Biochemist: The target is the exodeoxyribonuclease 7 small subunit from Chloroflexota: MNDNSKMNLESLSFEQAMQELEQIVTQLENGEQTLQETLAYYQRGQTLVQYCLRLLEQAELTIRTVNDEKP

The starting nanobody, numbered sequentially, is: QVQLQESGGGLVQAGGSLRLSCAASGRTSSIKIMGWFRQAPGKEREFVAAVGRLFDFTYYADSVKGRFTISRDNAKNTVFLQMNSLKPEDTAVYYCAGQSRFDLRRRLFGPDYWGKGTQVTVSS

Predicted structure:
């Protein structure tokens, strides 16, 4: 499982990605970071949001496929 | 408190377009996600579209994908819903909604703030 040092985004679970995203939102709202840190948090947060939304869409498609009882 | 005010509703022929606006006022910095719901007579309120305020993302109900576009103007605390290729099935009261928690699992399913609604009527 990837940790923080060399992130492979697609190895993160939804829960791990959401947890990191929530921490990033908190950090950005505090406003205590340097400009460089703020830009890095924003870029990482934007990436994580798209990843989380992609995972949710995939889960919805999987649920629909399992529940679709074709004749 | 946050106040949401919709505008732009009206009557339009099938195939036509309308653009809804929602202006937020008050403590708008607390809103993390804004979006639109709609409610047709005798039906439950249903999700239409959402947009993030801090991060740039959008999400749409399947029934409106490709026809509706949500956008934002953060400097004016305003979101827009461009509705194209309108169908009689789109007839509903459209509500602007805001969610104060950043939680993608809900996808604006539990908004904290609601507008008064604006009527959209699509005649065949």
């Amino acid at each position: 499982m990837n940790d923080n040092s060399k992130m492979n985004l697609e190895s993160l679970s939804f829960e791990q990605a959401m947890q990191e995203l929530e921490q990033i939102v908190t950090q950005l709202e505090n406003g205590e970071q340097t400009l460089q840190e703020t830009l890095a948090y924003y870029q990482r947060g934007q990436t994580l949001v798209q990843y989380c939304l992609r995972l949710l869409e995939q889960a919805e498609l999987t649920i629909r496929t399992v529940n679709d009882e074709k004749p | 408190q946050v106040q949401l005010q919709e505008s732009g509703g009206g009557l339009v022929q099938a195939g036509g377009s309308l653009r809804l606006s929602c202006a937020a006022s008050g403590r708008t910095s607390s809103i993390k996600i804004m979006g639109w719901f709609r409610q047709a007579p005798g039906k439950e309120r249903e999700f239409v579209a959402a947009v993030g305020r801090l991060f740039d993302f959008t999400y749409y109900a399947d029934s409106v994908k490709g026809r509706f576009t949500i956008s934002r103007d953060n400097a004016k605390n305003t979101v827009f819903l461009q509705m194209n290729s309108l169908k009689p099935e789109d007839t509903a009261v459209y509500y602007c909604a805001g969610q104060s928690r950043f939680d993608l699992r809900r996808r604006l399913f539990g908004p904290d703030y609601w507008g008064k609604g604006t009527q959209v009527t699509v005649s065949s």

Structural biologist: All the structures and binding effects here come from computational prediction, not from laboratory measurement.

Biochemist: What does R107K in the binder's CDR3 do?

Structural biologist: R107 forms a salt bridge with target E60. The mutant is about as good a predicted binder as the start, which remains our reference, the best design so far. Lysine holds no steady contact, so the bridge seems dispensable.

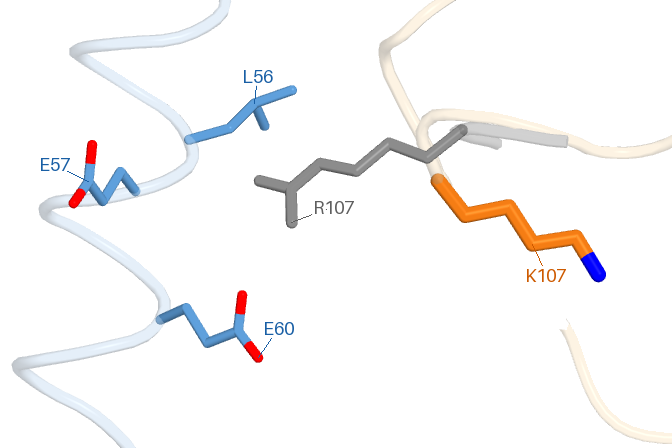
Binder edit R107K near target L56, E57 and E60, with the old side chain gray, the new one orange and target residues blue. Dashes in these pictures mark polar contacts in a single prediction; some don't hold up in repeat predictions, and the text doesn't count them.

Biochemist: And F55H/L104V?

Structural biologist: F55, in CDR2, nestles among target L21, V25, L28, Y42, G45, Q46 and V49, while L104, in CDR3, touches target M18 and L53. This is a far poorer predicted binder, with no reliable placement. Polar histidine and shorter valine could each weaken hydrophobic packing.

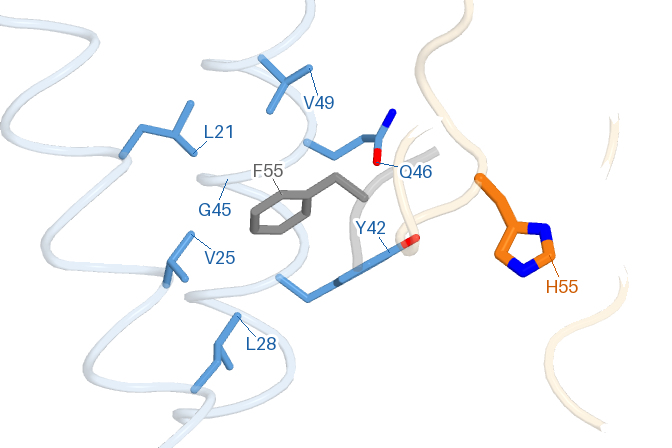
F55H overlaid on the reference pose, near target L21, Y42 and V49.

Biochemist: What about F57L/R105T?

Structural biologist: F57, in CDR2, rests against target V49 and L53, and R105, in CDR3, against target F14. The pair makes a poorer predicted binder whose position is uncertain. Both replacements are smaller and may cover less hydrophobic surface.

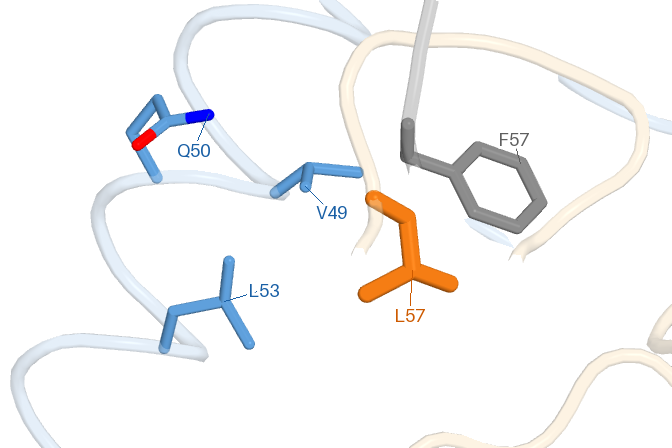
F57L beside target V49, Q50 and L53.

Biochemist: How does L54V/F57H fare?

Structural biologist: L54, in CDR2, touches target V25 and L28, and F57 covers target V49 and L53. The predicted binder is much poorer and finds no dependable pose. Valine's shorter reach, histidine's polarity or both could be responsible.

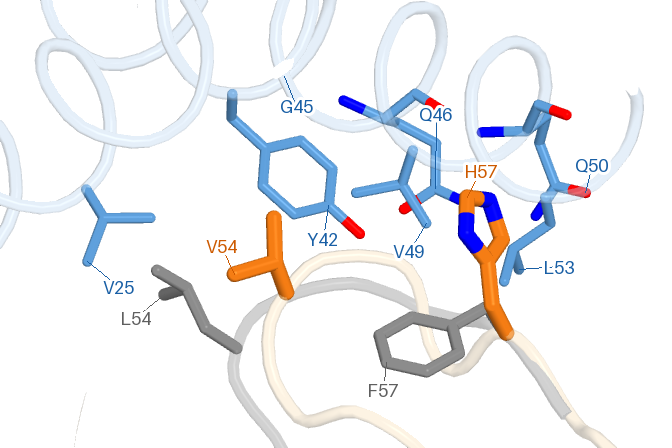
L54V/F57H overlaid on the reference pose, near target V25, V49 and L53.

Biochemist: And F102M, in CDR3?

Structural biologist: F102 lies against target L21, V25 and V49. Methionine gives a better predicted binder, which becomes the reference. It keeps L21 and V25 but lets go of V49, and binder L54 loses target V25. Those losses don't explain the gain, though a flexible chain may fit more comfortably than a rigid ring.

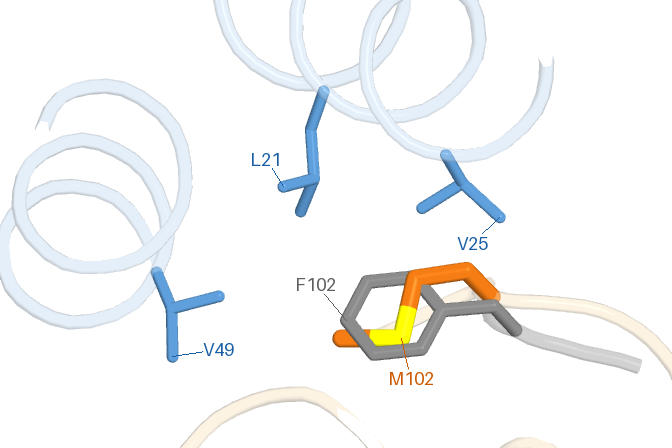
F102M with target L21, V25 and V49.

Biochemist: What happens with F55I/L108E?

Structural biologist: F55 fills its hydrophobic patch on the target, whereas L108, in CDR3, has no steady contact. We get a far poorer predicted binder that cannot be placed reliably. Branched isoleucine may not replace a flat ring, and the added negative charge could also hurt.

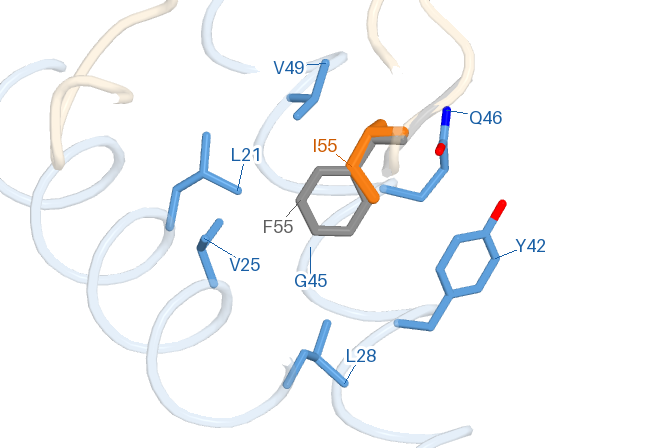
F55I overlaid on the reference pose, near target L21, L28 and Y42.

Biochemist: And D56E/P111A?

Structural biologist: D56, in CDR2, hydrogen-bonds through its backbone to target Q46 and Q50. P111, in CDR3, makes no lasting contact. Together the edits yield a better predicted binder, and both enter the reference. E56 keeps the backbone bonds and A111 stays clear of the target. Binder K32 now leans on target E29, and target V25 trades binder F55 for L54. The loops may settle differently, but neither edit can be credited alone.

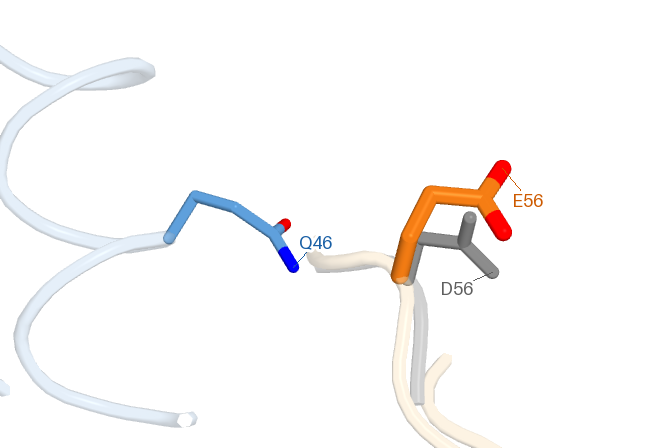
D56E beside target Q46.

Biochemist: What about F57M/Y59W, both in CDR2?

Structural biologist: F57 contacts target V49 and L53, and Y59 also touches L53. The outcome is a much poorer predicted binder with no trustworthy pose. Methionine gives up a flat aromatic face, while tryptophan may be too bulky.

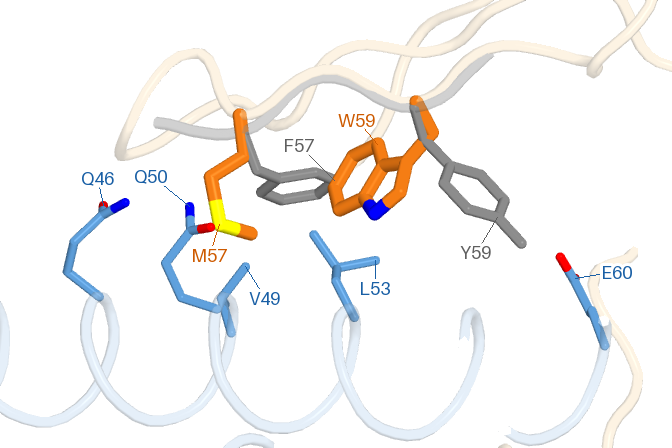
F57M/Y59W overlaid on the reference pose, near target V49, L53 and E60.

Biochemist: And L54I/F55K?

Structural biologist: L54 touches target V25, and F55 sits among target L21, L28, Y42, G45, Q46 and V49. This mutant is a far poorer predicted binder, and its placement is unresolved. Burying lysine's charge in that patch is the likelier problem, though the edits come together.

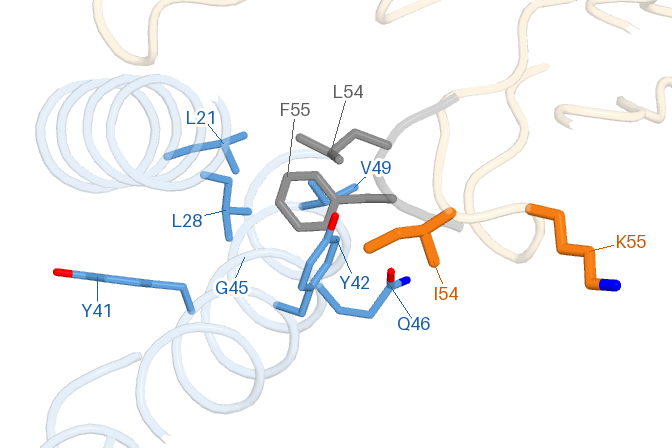
L54I/F55K overlaid on the reference pose, near target L21, L28 and Y42.

Biochemist: What does G110S do?

Structural biologist: G110, in CDR3, has no steady target contact. The mutant is neither a better nor a poorer predicted binder, so the reference stands. Serine makes no lasting contact either, and the loop apparently accommodates it.

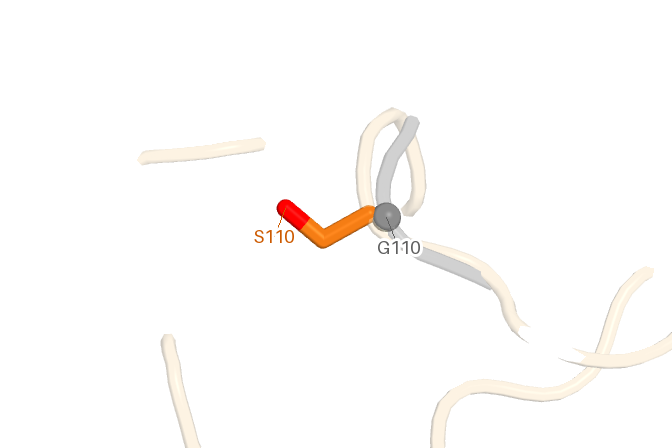
G110S, with no target residue close enough to draw.

Biochemist: And L54M/T58L, in CDR2?

Structural biologist: L54 rests on target V25, and T58 only grazes target L53. The predicted binder is comparable to the reference, which stays. Methionine reaches target V25, L28 and Y42, while L58 holds no contact. Wider coverage brings no net gain here.

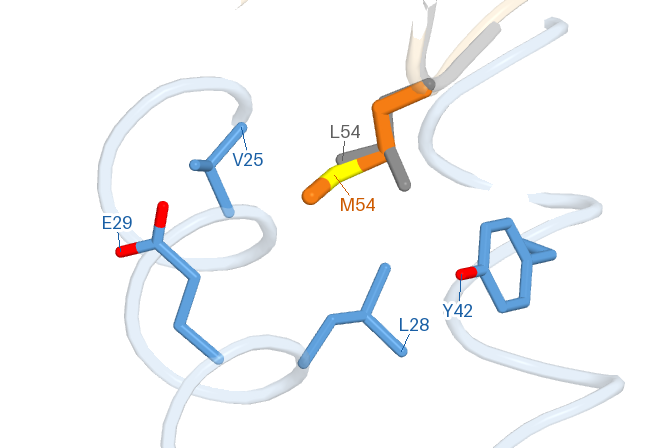
L54M with target V25, L28, E29 and Y42.

Biochemist: How about K32R/F55V?

Structural biologist: K32, in CDR1, lies along target V25 and E29 and salt-bridges to E29. F55 occupies its hydrophobic patch. A far poorer predicted binder results, without a reliable pose. Arginine preserves the charge, so I suspect the space valine leaves unfilled.

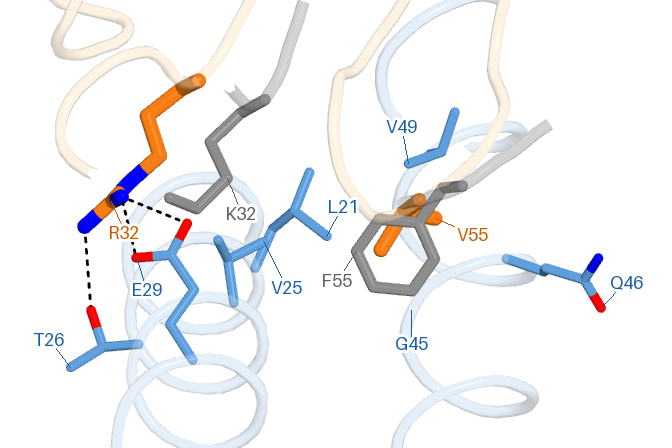
K32R/F55V near target V25, E29 and V49.

Biochemist: And F55Y/Y59L?

Structural biologist: F55's ring lies by target G45, Q46 and their hydrophobic neighbors, and Y59 leans on target L53. This is a much poorer predicted binder, with its position in doubt. The added hydroxyl at 55 may not fit, and position 59 may miss its ring.

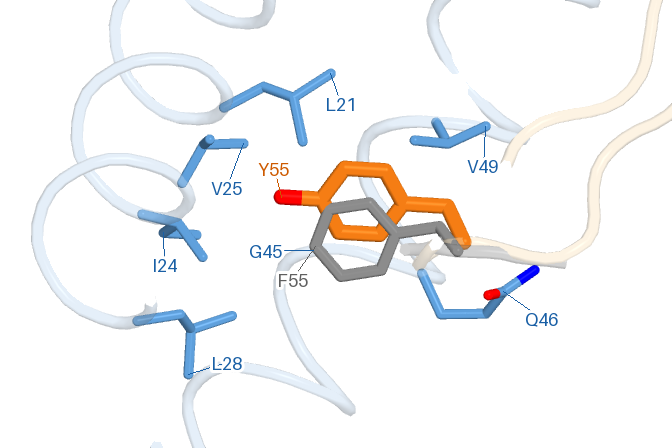
F55Y overlaid on the reference pose, near target L21, I24 and G45.

Biochemist: What about F55S/D103W?

Structural biologist: F55 spans the patch from target L21 to V49, while D103, in CDR3, just brushes target M18. The predicted binder is far poorer and has no settled placement. Small, polar serine would leave the patch bare, and tryptophan might crowd CDR3.

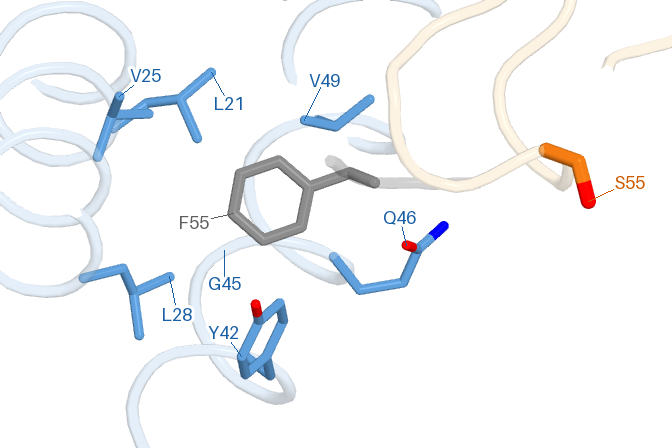
F55S overlaid on the reference pose, near target L21, Y42 and V49.

Biochemist: And F55Y/T58S?

Structural biologist: F55 sits in that same patch, and T58 lightly touches target L53. The pair gives a far poorer predicted binder, again with no convincing pose. Since T58S is mild and both F55Y mutants suffer, the hydroxyl at 55 looks costly, perhaps lacking room or a polar partner.

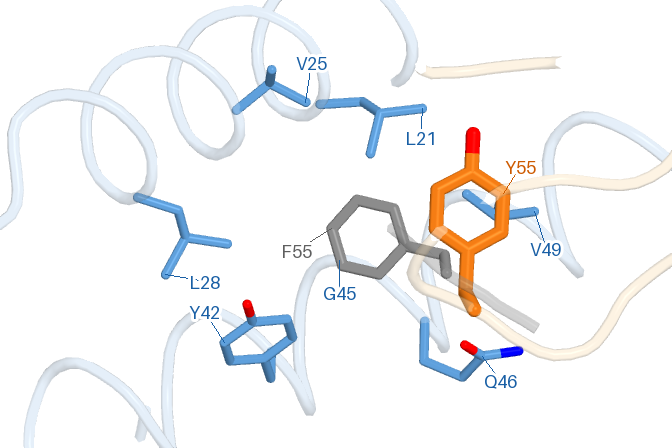
F55Y overlaid on the reference pose, near target L28, G45 and Q46.

Biochemist: What does L54I do alone?

Structural biologist: L54 contacts target V25. Isoleucine makes an essentially equivalent predicted binder and isn't kept. It skims target V25, L28 and Y42, and binder F55 regains V25. This tolerance points to F55K as the trouble in L54I/F55K.

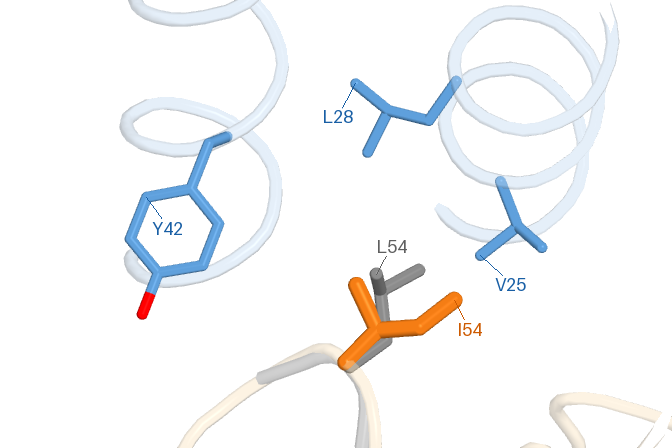
L54I with target V25, L28 and Y42.

Biochemist: And L54M/Y59F?

Structural biologist: L54 touches target V25, and Y59 target L53. As a predicted binder, the mutant roughly matches the reference, which we keep. M54 covers target V25 and L28, and F59 retains L53, suggesting that the hydroxyl at 59 is dispensable here.

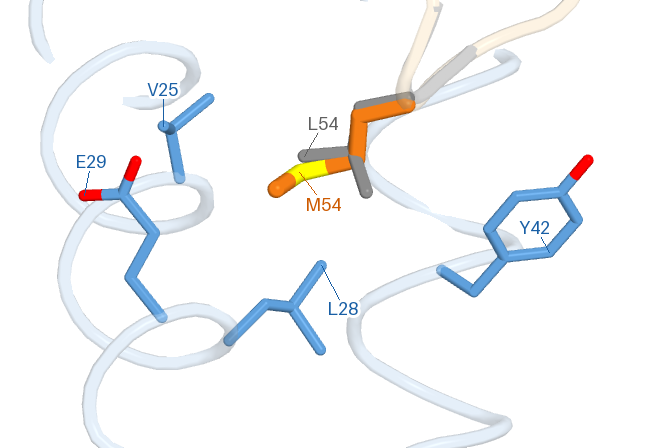
L54M with target V25, L28, E29 and Y42.

Biochemist: What about R107L/G110S?

Structural biologist: R107 salt-bridges to target E60 but also sits near the positive target R64. G110 has no steady contact. This is a better predicted binder and becomes the reference. L107 brushes target L53 and L56, while S110 remains uninvolved. Binder Y59 gains contact with target L56 and E57, including a hydrogen bond to E57's backbone, and binder K32 no longer leans on target E29.

G110S alone changes little, so R107L probably drives the gain. Unlike lysine, leucine removes the positive charge near R64 and offers a nonpolar surface.

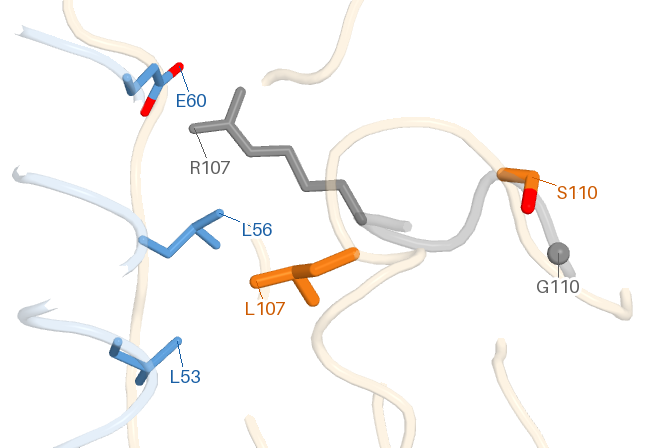
R107L/G110S, with target L53, L56 and E60.

Biochemist: Which design is best overall?

Structural biologist: That one, carrying D56E/F102M/R107L/G110S/P111A. It is a far better predicted binder than the start, although confidence in its interface is only moderate: QVQLQESGGGLVQAGGSLRLSCAASGRTSSIKIMGWFRQAPGKEREFVAAVGRLFEFTYYADSVKGRFTISRDNAKNTVFLQMNSLKPEDTAVYYCAGQSRMDLRRLLFSADYWGKGTQVTVSS

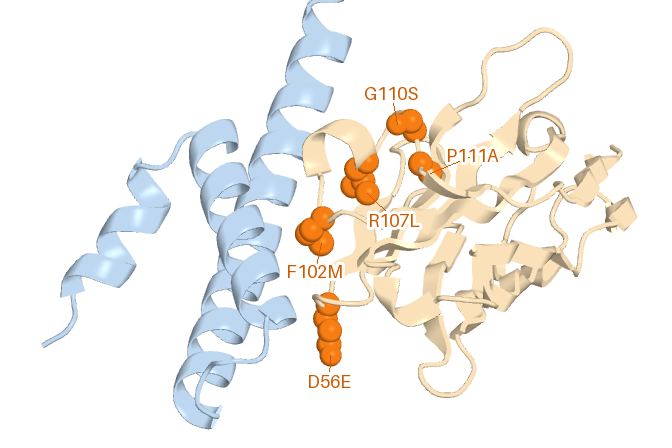
The final complex, target pale blue and binder pale orange, with side chains that differ from the start as orange spheres.

Biochemist: So what does this target want from a binder?

Structural biologist: The predictions favor hydrophobic coverage of its helices. Keep binder F55 against target L21, L28, Y42, G45, Q46 and V49, and binder F57 over target V49 and L53. Every mutant altering either is a poorer predicted binder, though each carries a second edit. Binder position 54 accepts leucine, isoleucine or methionine, and 59 accepts tyrosine or phenylalanine.

In CDR3, the predictions favor methionine at 102, against target L21 and V25, and probably leucine at 107. Binder L104 covers target M18, V49, C52 and L53, binder R105 rests on target F14, and binder L108 meets target L56 and E60.

Polar contacts complete the modelled interface. The backbone of binder E56 bonds to target Q46 and Q50, and binder Y59 to target E57 and E60. Binder K32 pairs with target E29, binder K65 with target E57, and binder R101 and R105 with target E22, though none of these bridges is tested alone.

The predictions argue against smaller, polar or charged replacements for the binder's phenylalanines at 55 and 57, against even tyrosine at 55, and probably against positive charge at 107, near target R64.